The binder covered a surface where a set of β-strands, carrying aromatic, aliphatic and charged side chains, meets a helical patch rich in basic residues. The target was a DUF6883 domain-containing protein from an unclassified Stygiobacter, and the binder was a 112-residue nanobody.

Target sequence: MRIPNSDSAFISKNKISDYLFSLSHPIGRHKASFFLKYGFDSSSVEFMIDQLKSLISDNDFVEKLENNFGTKYVITGFVNSPTGNEIELVTVWFVEKGEDMPYFVTAYPKRK

Starting nanobody: EVQLVESGGGLVQAGGSLRLSCVASGIDVELEELAWYRQPPGNERDWVATIDSVRIEYADSVKGRFTVSRDNAKNTLYLQMNSLEPEDTATYYCWDERGEIWGQGTLVTVSS

Computed backbone of the complex, before any changes:
Amino acid sequence: MRIPNSDSAFISKNKISDYLFSLSHPIGRHKASFFLKYGFDSSSVEFMIDQLKSLISDNDFVEKLENNFGTKYVITGFVNSPTGNEIELVTVWFVEKGEDMPYFVTAYPKRK
Amino acid sequence: EVQLVESGGGLVQAGGSLRLSCVASGIDVELEELAWYRQPPGNERDWVATIDSVRIEYADSVKGRFTVSRDNAKNTLYLQMNSLEPEDTATYYCWDERGEIWGQGTLVTVSS
Repeated sequence: MRIPNSDSAFISKNKISDYLFSLSHPIGRHKASFFLKYGFDSSSVEFMIDQLKSLISDNDFVEKLENNFGTKYVITGFVNSPTGNEIELVTVWFVEKGEDMPYFVTAYPKRK
Repeated sequence: EVQLVESGGGLVQAGGSLRLSCVASGIDVELEELAWYRQPPGNERDWVATIDSVRIEYADSVKGRFTVSRDNAKNTLYLQMNSLEPEDTATYYCWDERGEIWGQGTLVTVSS
């Protein structure tokens, strides 16, 4: 089953550029080294946004958790890197209670 | 309003153990990606561990010694710290990824 309203999903450009791809971010820097290794940087923010939108439209969610604050969706799938690699990501999305639009929370490499 | 409150810090001798708690309100710990960070005196905050519904990850420096867990009924995140070393001396913070919010921190001092 697909995440509802994937067409309207919101991905903050700042979340991608300043958190996911930045070694200087106090929280995100431990994730950023993986993405930078595959050639993602500030020039690939729009590319990553397009990849993440395709990921959620093309893959079923692997987990859905719902409570009074909203609904979390976990979706695993592949993105293409700027260096030509296909990498598998776990992506996390949230829909606030009473809202329809999912928004991007985070992503990380699937497992080891 | 999201609030995170850490507790359980204190003075402990090398080789000892402590369990830290992070009590949350305004979110359900079950839904969130939560993390522990630590800030050694005079240094930057460093990532310690992350937990969400699909994974638990640890920094190499604490792997095998620290265990993160949660109690959904108490809405609390825990960090069990074993085999403590003086290098583990730091203020420990919990972090909520979606809310982008820190707790106030709890000080751990490990004496030799």

The CDRs lay mainly across the strands, while the framework met target I27, R29 and H30 on the helical side. Numbering is sequential along each chain rather than by an antibody scheme. Below, replaced residues belong to the binder and their contact partners to the target. All structures and binding changes came from a computational model judging predicted interfaces; none was measured.

## Round 1

G26->Y changed a CDR1 glycine that grazed F69. E97->G removed a CDR3 glutamate that salt-bridged K15 and K31, hydrogen-bonded Y19 and lay against T106. The pair seemed highly unfavorable to predicted binding. No reliable pose emerged, and losing the well-connected glutamate is the likelier cause.

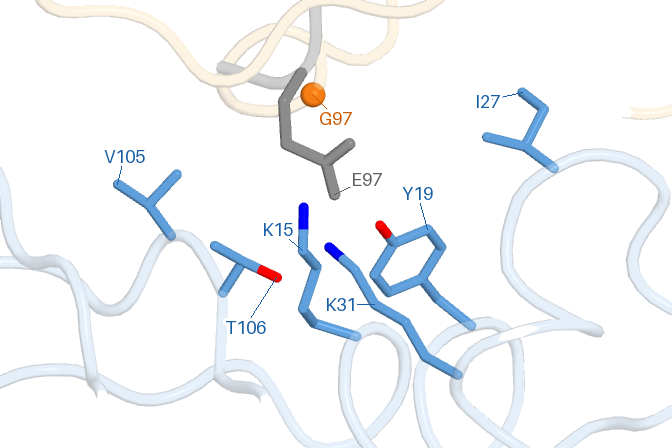
E97->G near target K15, Y19, K31 and T106, with the old residue gray, the new one orange and the target's residues blue. These views use one predicted model apiece and draw its polar contacts as dashes; the description keeps to bonds found in a majority of the models.

## Round 2

S53->M and E100->F replaced a CDR2 serine hydrogen-bonded to E63 and K72 and a CDR3 glutamate paired with K15. The variant was predicted to be strongly affinity-lowering and could not be placed with confidence. Hydrophobic side chains may sit poorly beside these charged partners.

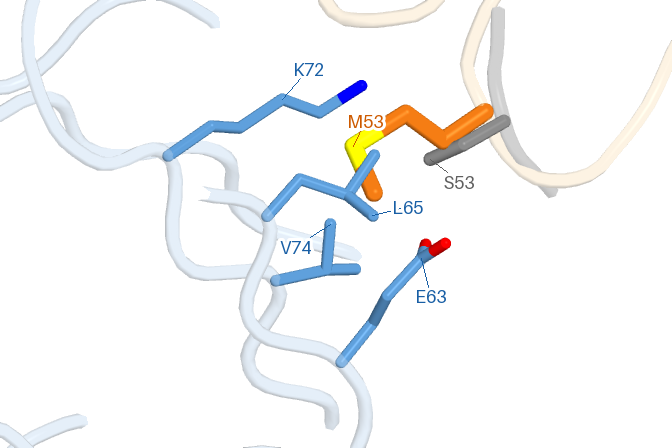
S53->M, laid onto the parent pose, near target E63, L65 and K72.

## Round 3

V54->R lengthened a CDR2 residue that only brushed E63, V74, V90 and Y108. The binder's modelled hold was stronger, and this became the parent sequence. The arginine salt-bridged E63 and rested on V74, while binder R98 gained a hydrogen bond to target Y103. A long aliphatic stem with a positive tip probably suits this pairing of valine and acid.

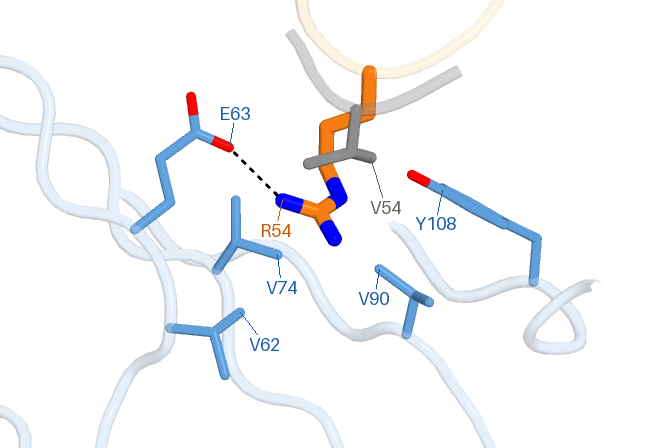
V54->R near target E63, V74, V90 and Y108.

## Round 4

L31->P altered a CDR1 leucine that lay against L65 and N67, its backbone bonded to K72. D52->E extended an aspartate now only skimming K72 and Y108. Computed binding was sharply down. Proline kept the leucine's contacts, and the glutamate engaged K72 and Y108 but came close to the like-charged E63. Binder R54 and R98 lost their salt bridges, so repulsion may have unsettled the interface, though proline could also have strained the loop.

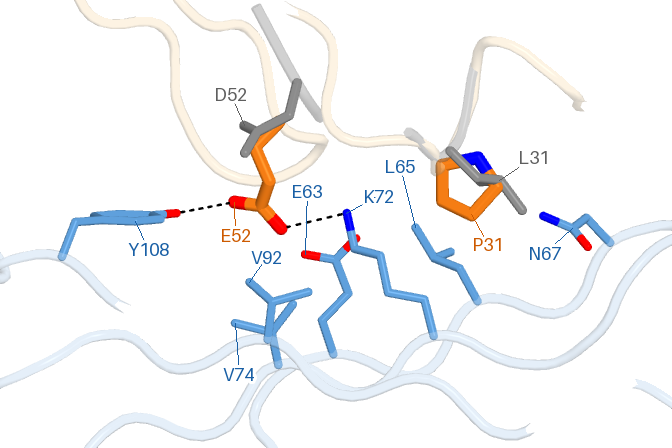
L31->P and D52->E near target E63, L65, N67, K72 and Y108.

## Round 5

D52->W and S53->N changed the aspartate near K72 and Y108 and the serine bonded to E63 and K72. In the parent sequence, they appeared very unfavorable to modelled binding. The pose was uncertain; perhaps there was too little room for tryptophan.

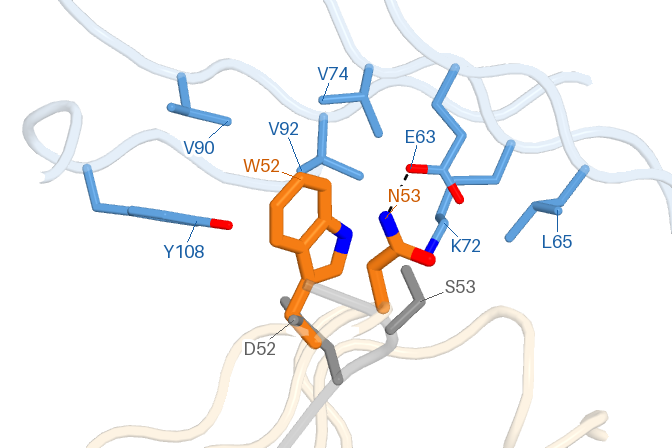
D52->W and S53->N near target E63, K72, V92 and Y108.

## Round 6

E33->Y replaced a CDR1 glutamate paired with K31, and R55->G removed a CDR2 arginine lying on Y108, close to K31's positive charge. The prediction classed the variant as markedly affinity-lowering. Without a dependable pose, lost charge pairing and lost packing both remain plausible causes.

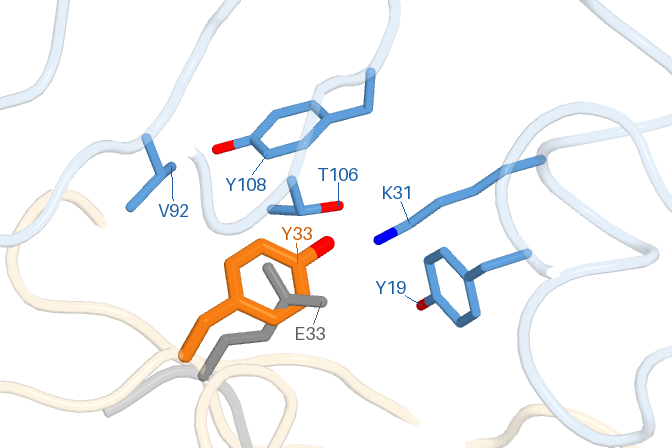
E33->Y near target Y19, K31, T106 and Y108.

## Round 7

E33->D shortened the same partner of K31. R98->A truncated a CDR3 arginine that lay across F94, Y103 and V105, salt-bridged E96 and hydrogen-bonded Y103. The predicted hold was far weaker, with no settled pose. The arginine had more to lose, although the shorter acid may have contributed.

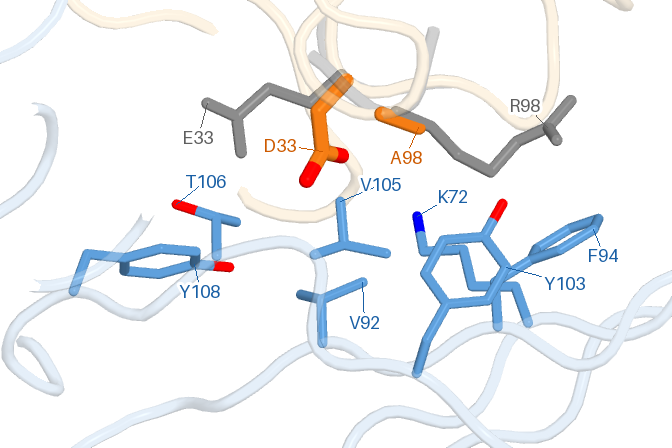
E33->D and R98->A, laid onto the parent pose, near target K72, F94, Y103 and V105.

## Round 8

R54->Y replaced the arginine on E63 and V74, and E57->W replaced a CDR2 glutamate paired with R111. Computed binding fell steeply, and no trustworthy placement was found. Neither aromatic can form a salt bridge, which may explain the drop.

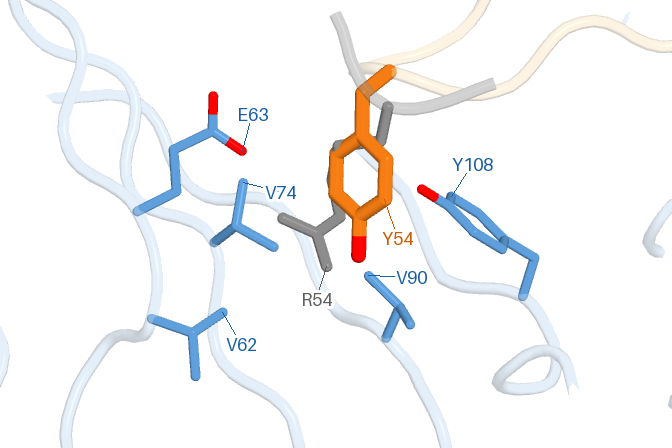
R54->Y near target E63, V74, V90 and Y108.

## Round 9

E33->Y was made alone, again replacing the glutamate paired with K31. It seemed strongly unfavorable to predicted binding. The tyrosine hydrogen-bonded K31 and leaned on T106 and Y108; binder E97 gained a salt bridge to K31, while binder E57 lost its bridge to R111. These contacts do not readily explain so large a loss.

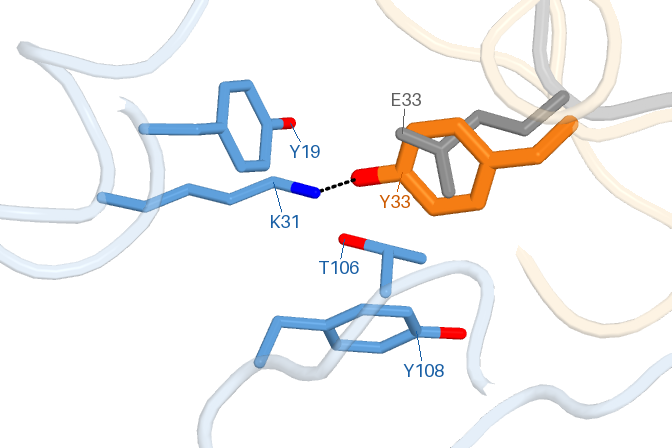
E33->Y beside target Y19, K31, T106 and Y108.

## Round 10

E30->R changed a CDR1 residue with no lasting target contact, and L31->I reshaped the leucine by L65, N67 and K72. The variant was predicted to be affinity-enhancing and became the parent sequence.

The arginine hydrogen-bonded the E66 backbone, and isoleucine kept the leucine's contacts while adding packing against K72. Binder E33 switched its salt bridge from K31 to K72 and met V92, and binder E44 settled against R29. Binder Y37 lost its hydrogen bond to I27, and binder E97 its salt bridge to K15. CDR1 probably sat better on the strands, but neither replacement can take sole credit.

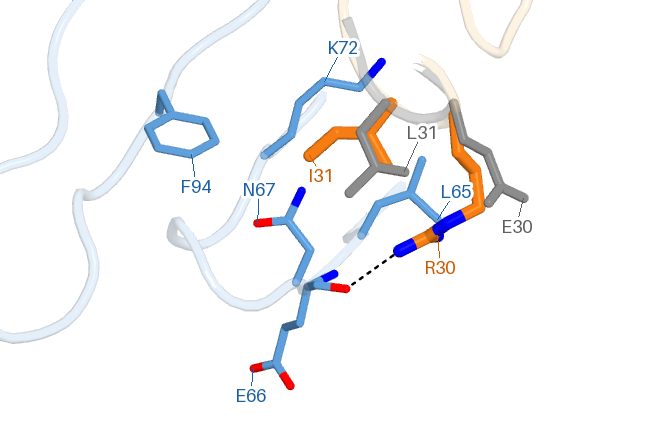
E30->R and L31->I near target L65, E66, N67 and K72.

## Round 11

D28->I replaced a CDR1 aspartate that hydrogen-bonded N67 and rested on F69, while I31->F enlarged the residue against L65, N67 and K72. The modelled grip was much weaker, and the pose unresolved. A missing hydrogen bond or crowding by the ring could be responsible.

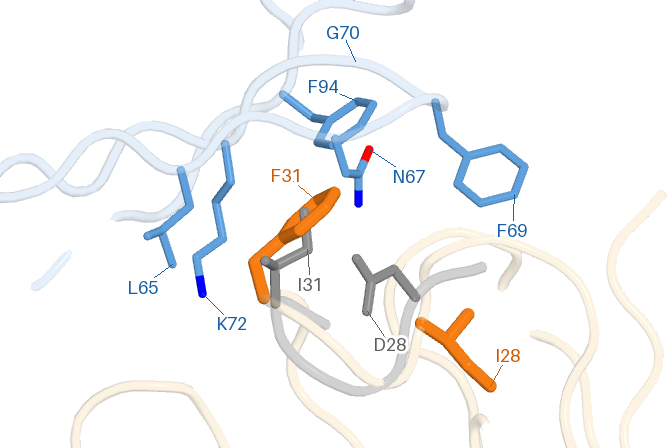
D28->I and I31->F, laid onto the parent pose, near target L65, N67, F69 and K72.

## Round 12

D28->H changed that same contact with N67 and F69, and W95->N removed a CDR3 tryptophan resting on I27. Predicted binding was far down, with no convincing pose. Asparagine would probably cover the nonpolar I27 poorly, though the histidine's share is unknown.

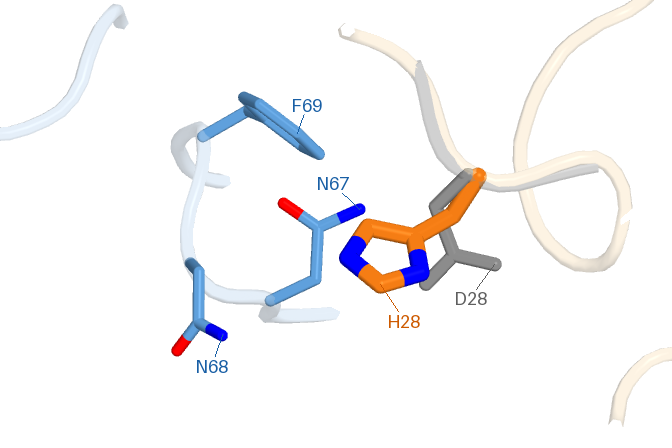
D28->H, laid onto the parent pose, near target N67, N68 and F69.

## Round 13

G26->A added a methyl group near F69. E97->K reversed the charge of the glutamate that paired with K31 and hydrogen-bonded Y19 and, through the backbone, K15. Together they appeared highly unfavorable to computed binding. The binder could not be reliably placed, plausibly because the new lysine faced the target's own lysines.

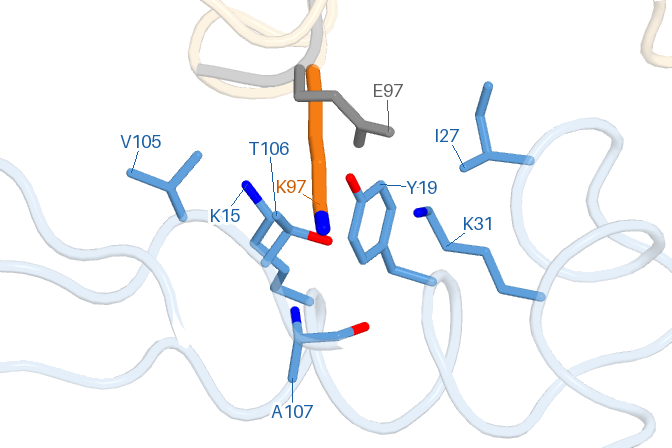
E97->K, laid onto the parent pose, near target K15, Y19, K31 and T106.

## Round 14

D28->Y replaced the aspartate on N67 and F69, and R55->M neutralized the arginine on Y108 near K31. The variant came out as severely affinity-lowering in the prediction, with no clear pose. Any relief of repulsion from K31 was apparently outweighed, perhaps by losing the aspartate.

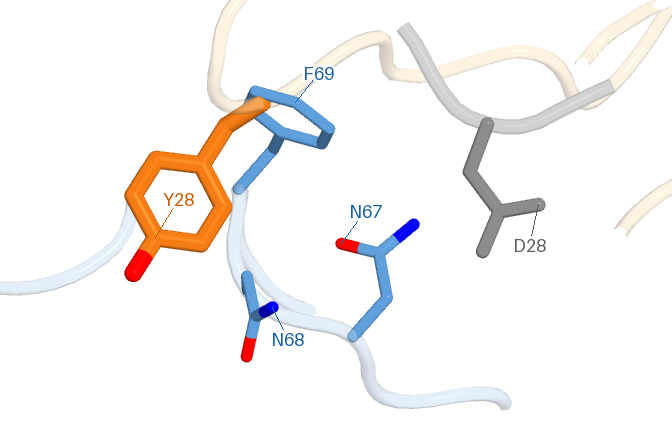
D28->Y, laid onto the parent pose, near target N67, N68 and F69.

## Round 15

R30->K changed the arginine bonded to the E66 backbone, and R98->Q the one spanning F94, E96, Y103 and V105. The expected hold was far weaker, and the binder's placement doubtful. Lysine retains a charge, whereas glutamine gives up both charge and reach, so R98->Q is the stronger suspect.

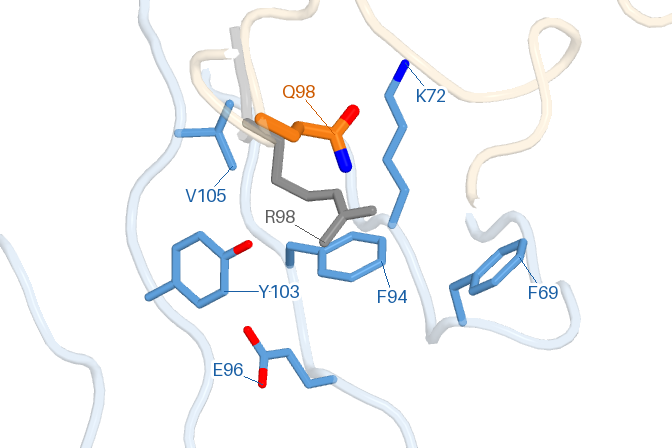
R98->Q near target F94, E96, Y103 and V105.

## Round 16

S53->N replaced the serine bonded to E63 and K72, and G99->S a CDR3 glycine without a consistent partner. Predicted binding was up, and both entered the parent sequence. The asparagine only grazed E63, L65 and K72, and the new serine found no stable contact, but binder E97 gained packing against V105 and T106. A small shift of CDR3 is possible, though the local contacts do not explain the gain. In hindsight, this points toward D52->W as the trouble in round 5.

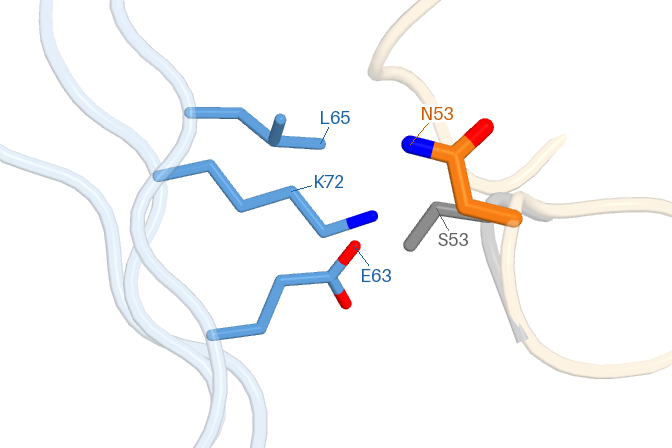
S53->N near target E63, L65 and K72.

## Round 17

R98->A, on its own, cut back the arginine engaging F94, E96, Y103 and V105. It seemed very unfavorable to modelled binding and left no credible pose. Here the loss belongs to this replacement alone, probably because alanine can neither cover the aromatic patch nor pair with E96.

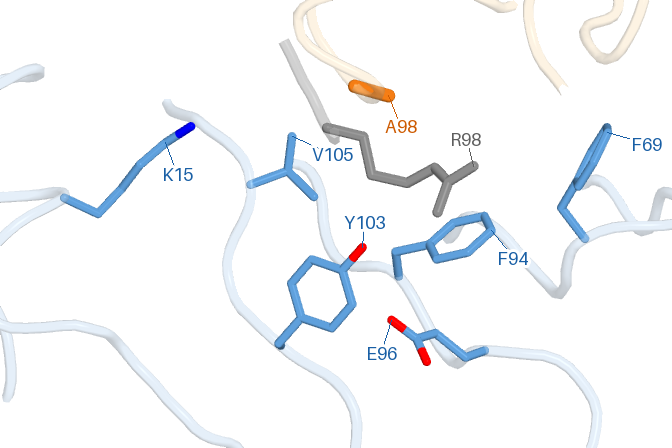
R98->A near target F94, E96, Y103 and V105.

## What the target wants

The best design was that of round 16, carrying E30->R, L31->I, S53->N, V54->R and G99->S. It was predicted to bind far better than the start, with a confidently modelled interface.

Best sequence: EVQLVESGGGLVQAGGSLRLSCVASGIDVRIEELAWYRQPPGNERDWVATIDNRRIEYADSVKGRFTVSRDNAKNTLYLQMNSLEPEDTATYYCWDERSEIWGQGTLVTVSS

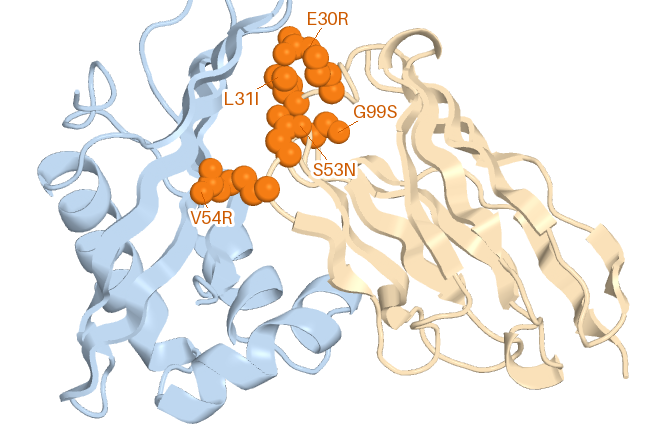
The whole final complex, with the target pale blue, the binder pale orange and side chains that differ from the start as orange spheres.

The predictions most clearly favor arginine at binder positions 54 and 98, each pairing with a target acid (E63 and E96) while covering nearby nonpolar surface, and glutamate over tyrosine at binder position 33. Single replacements support all three.

Less certainly, paired replacements and contacts favor keeping binder E97 and E100 toward target K31 and K15, binder E57 toward R111, and binder D28 by N67 and F69. Binder R30 with I31 suited the strand around target L65, and binder N53 with S99 was also favored. Binder aromatics Y37, W47, W95 and W102 covered target I27 and H30, and binder E44 and D46 paired with R29, although the framework was never varied.

The predictions argue against removing or reversing the paired charges, crowding another acid against target E63, or introducing bulky aromatics into these loops. Every variant with a new aromatic fared much worse, even one that made additional contacts.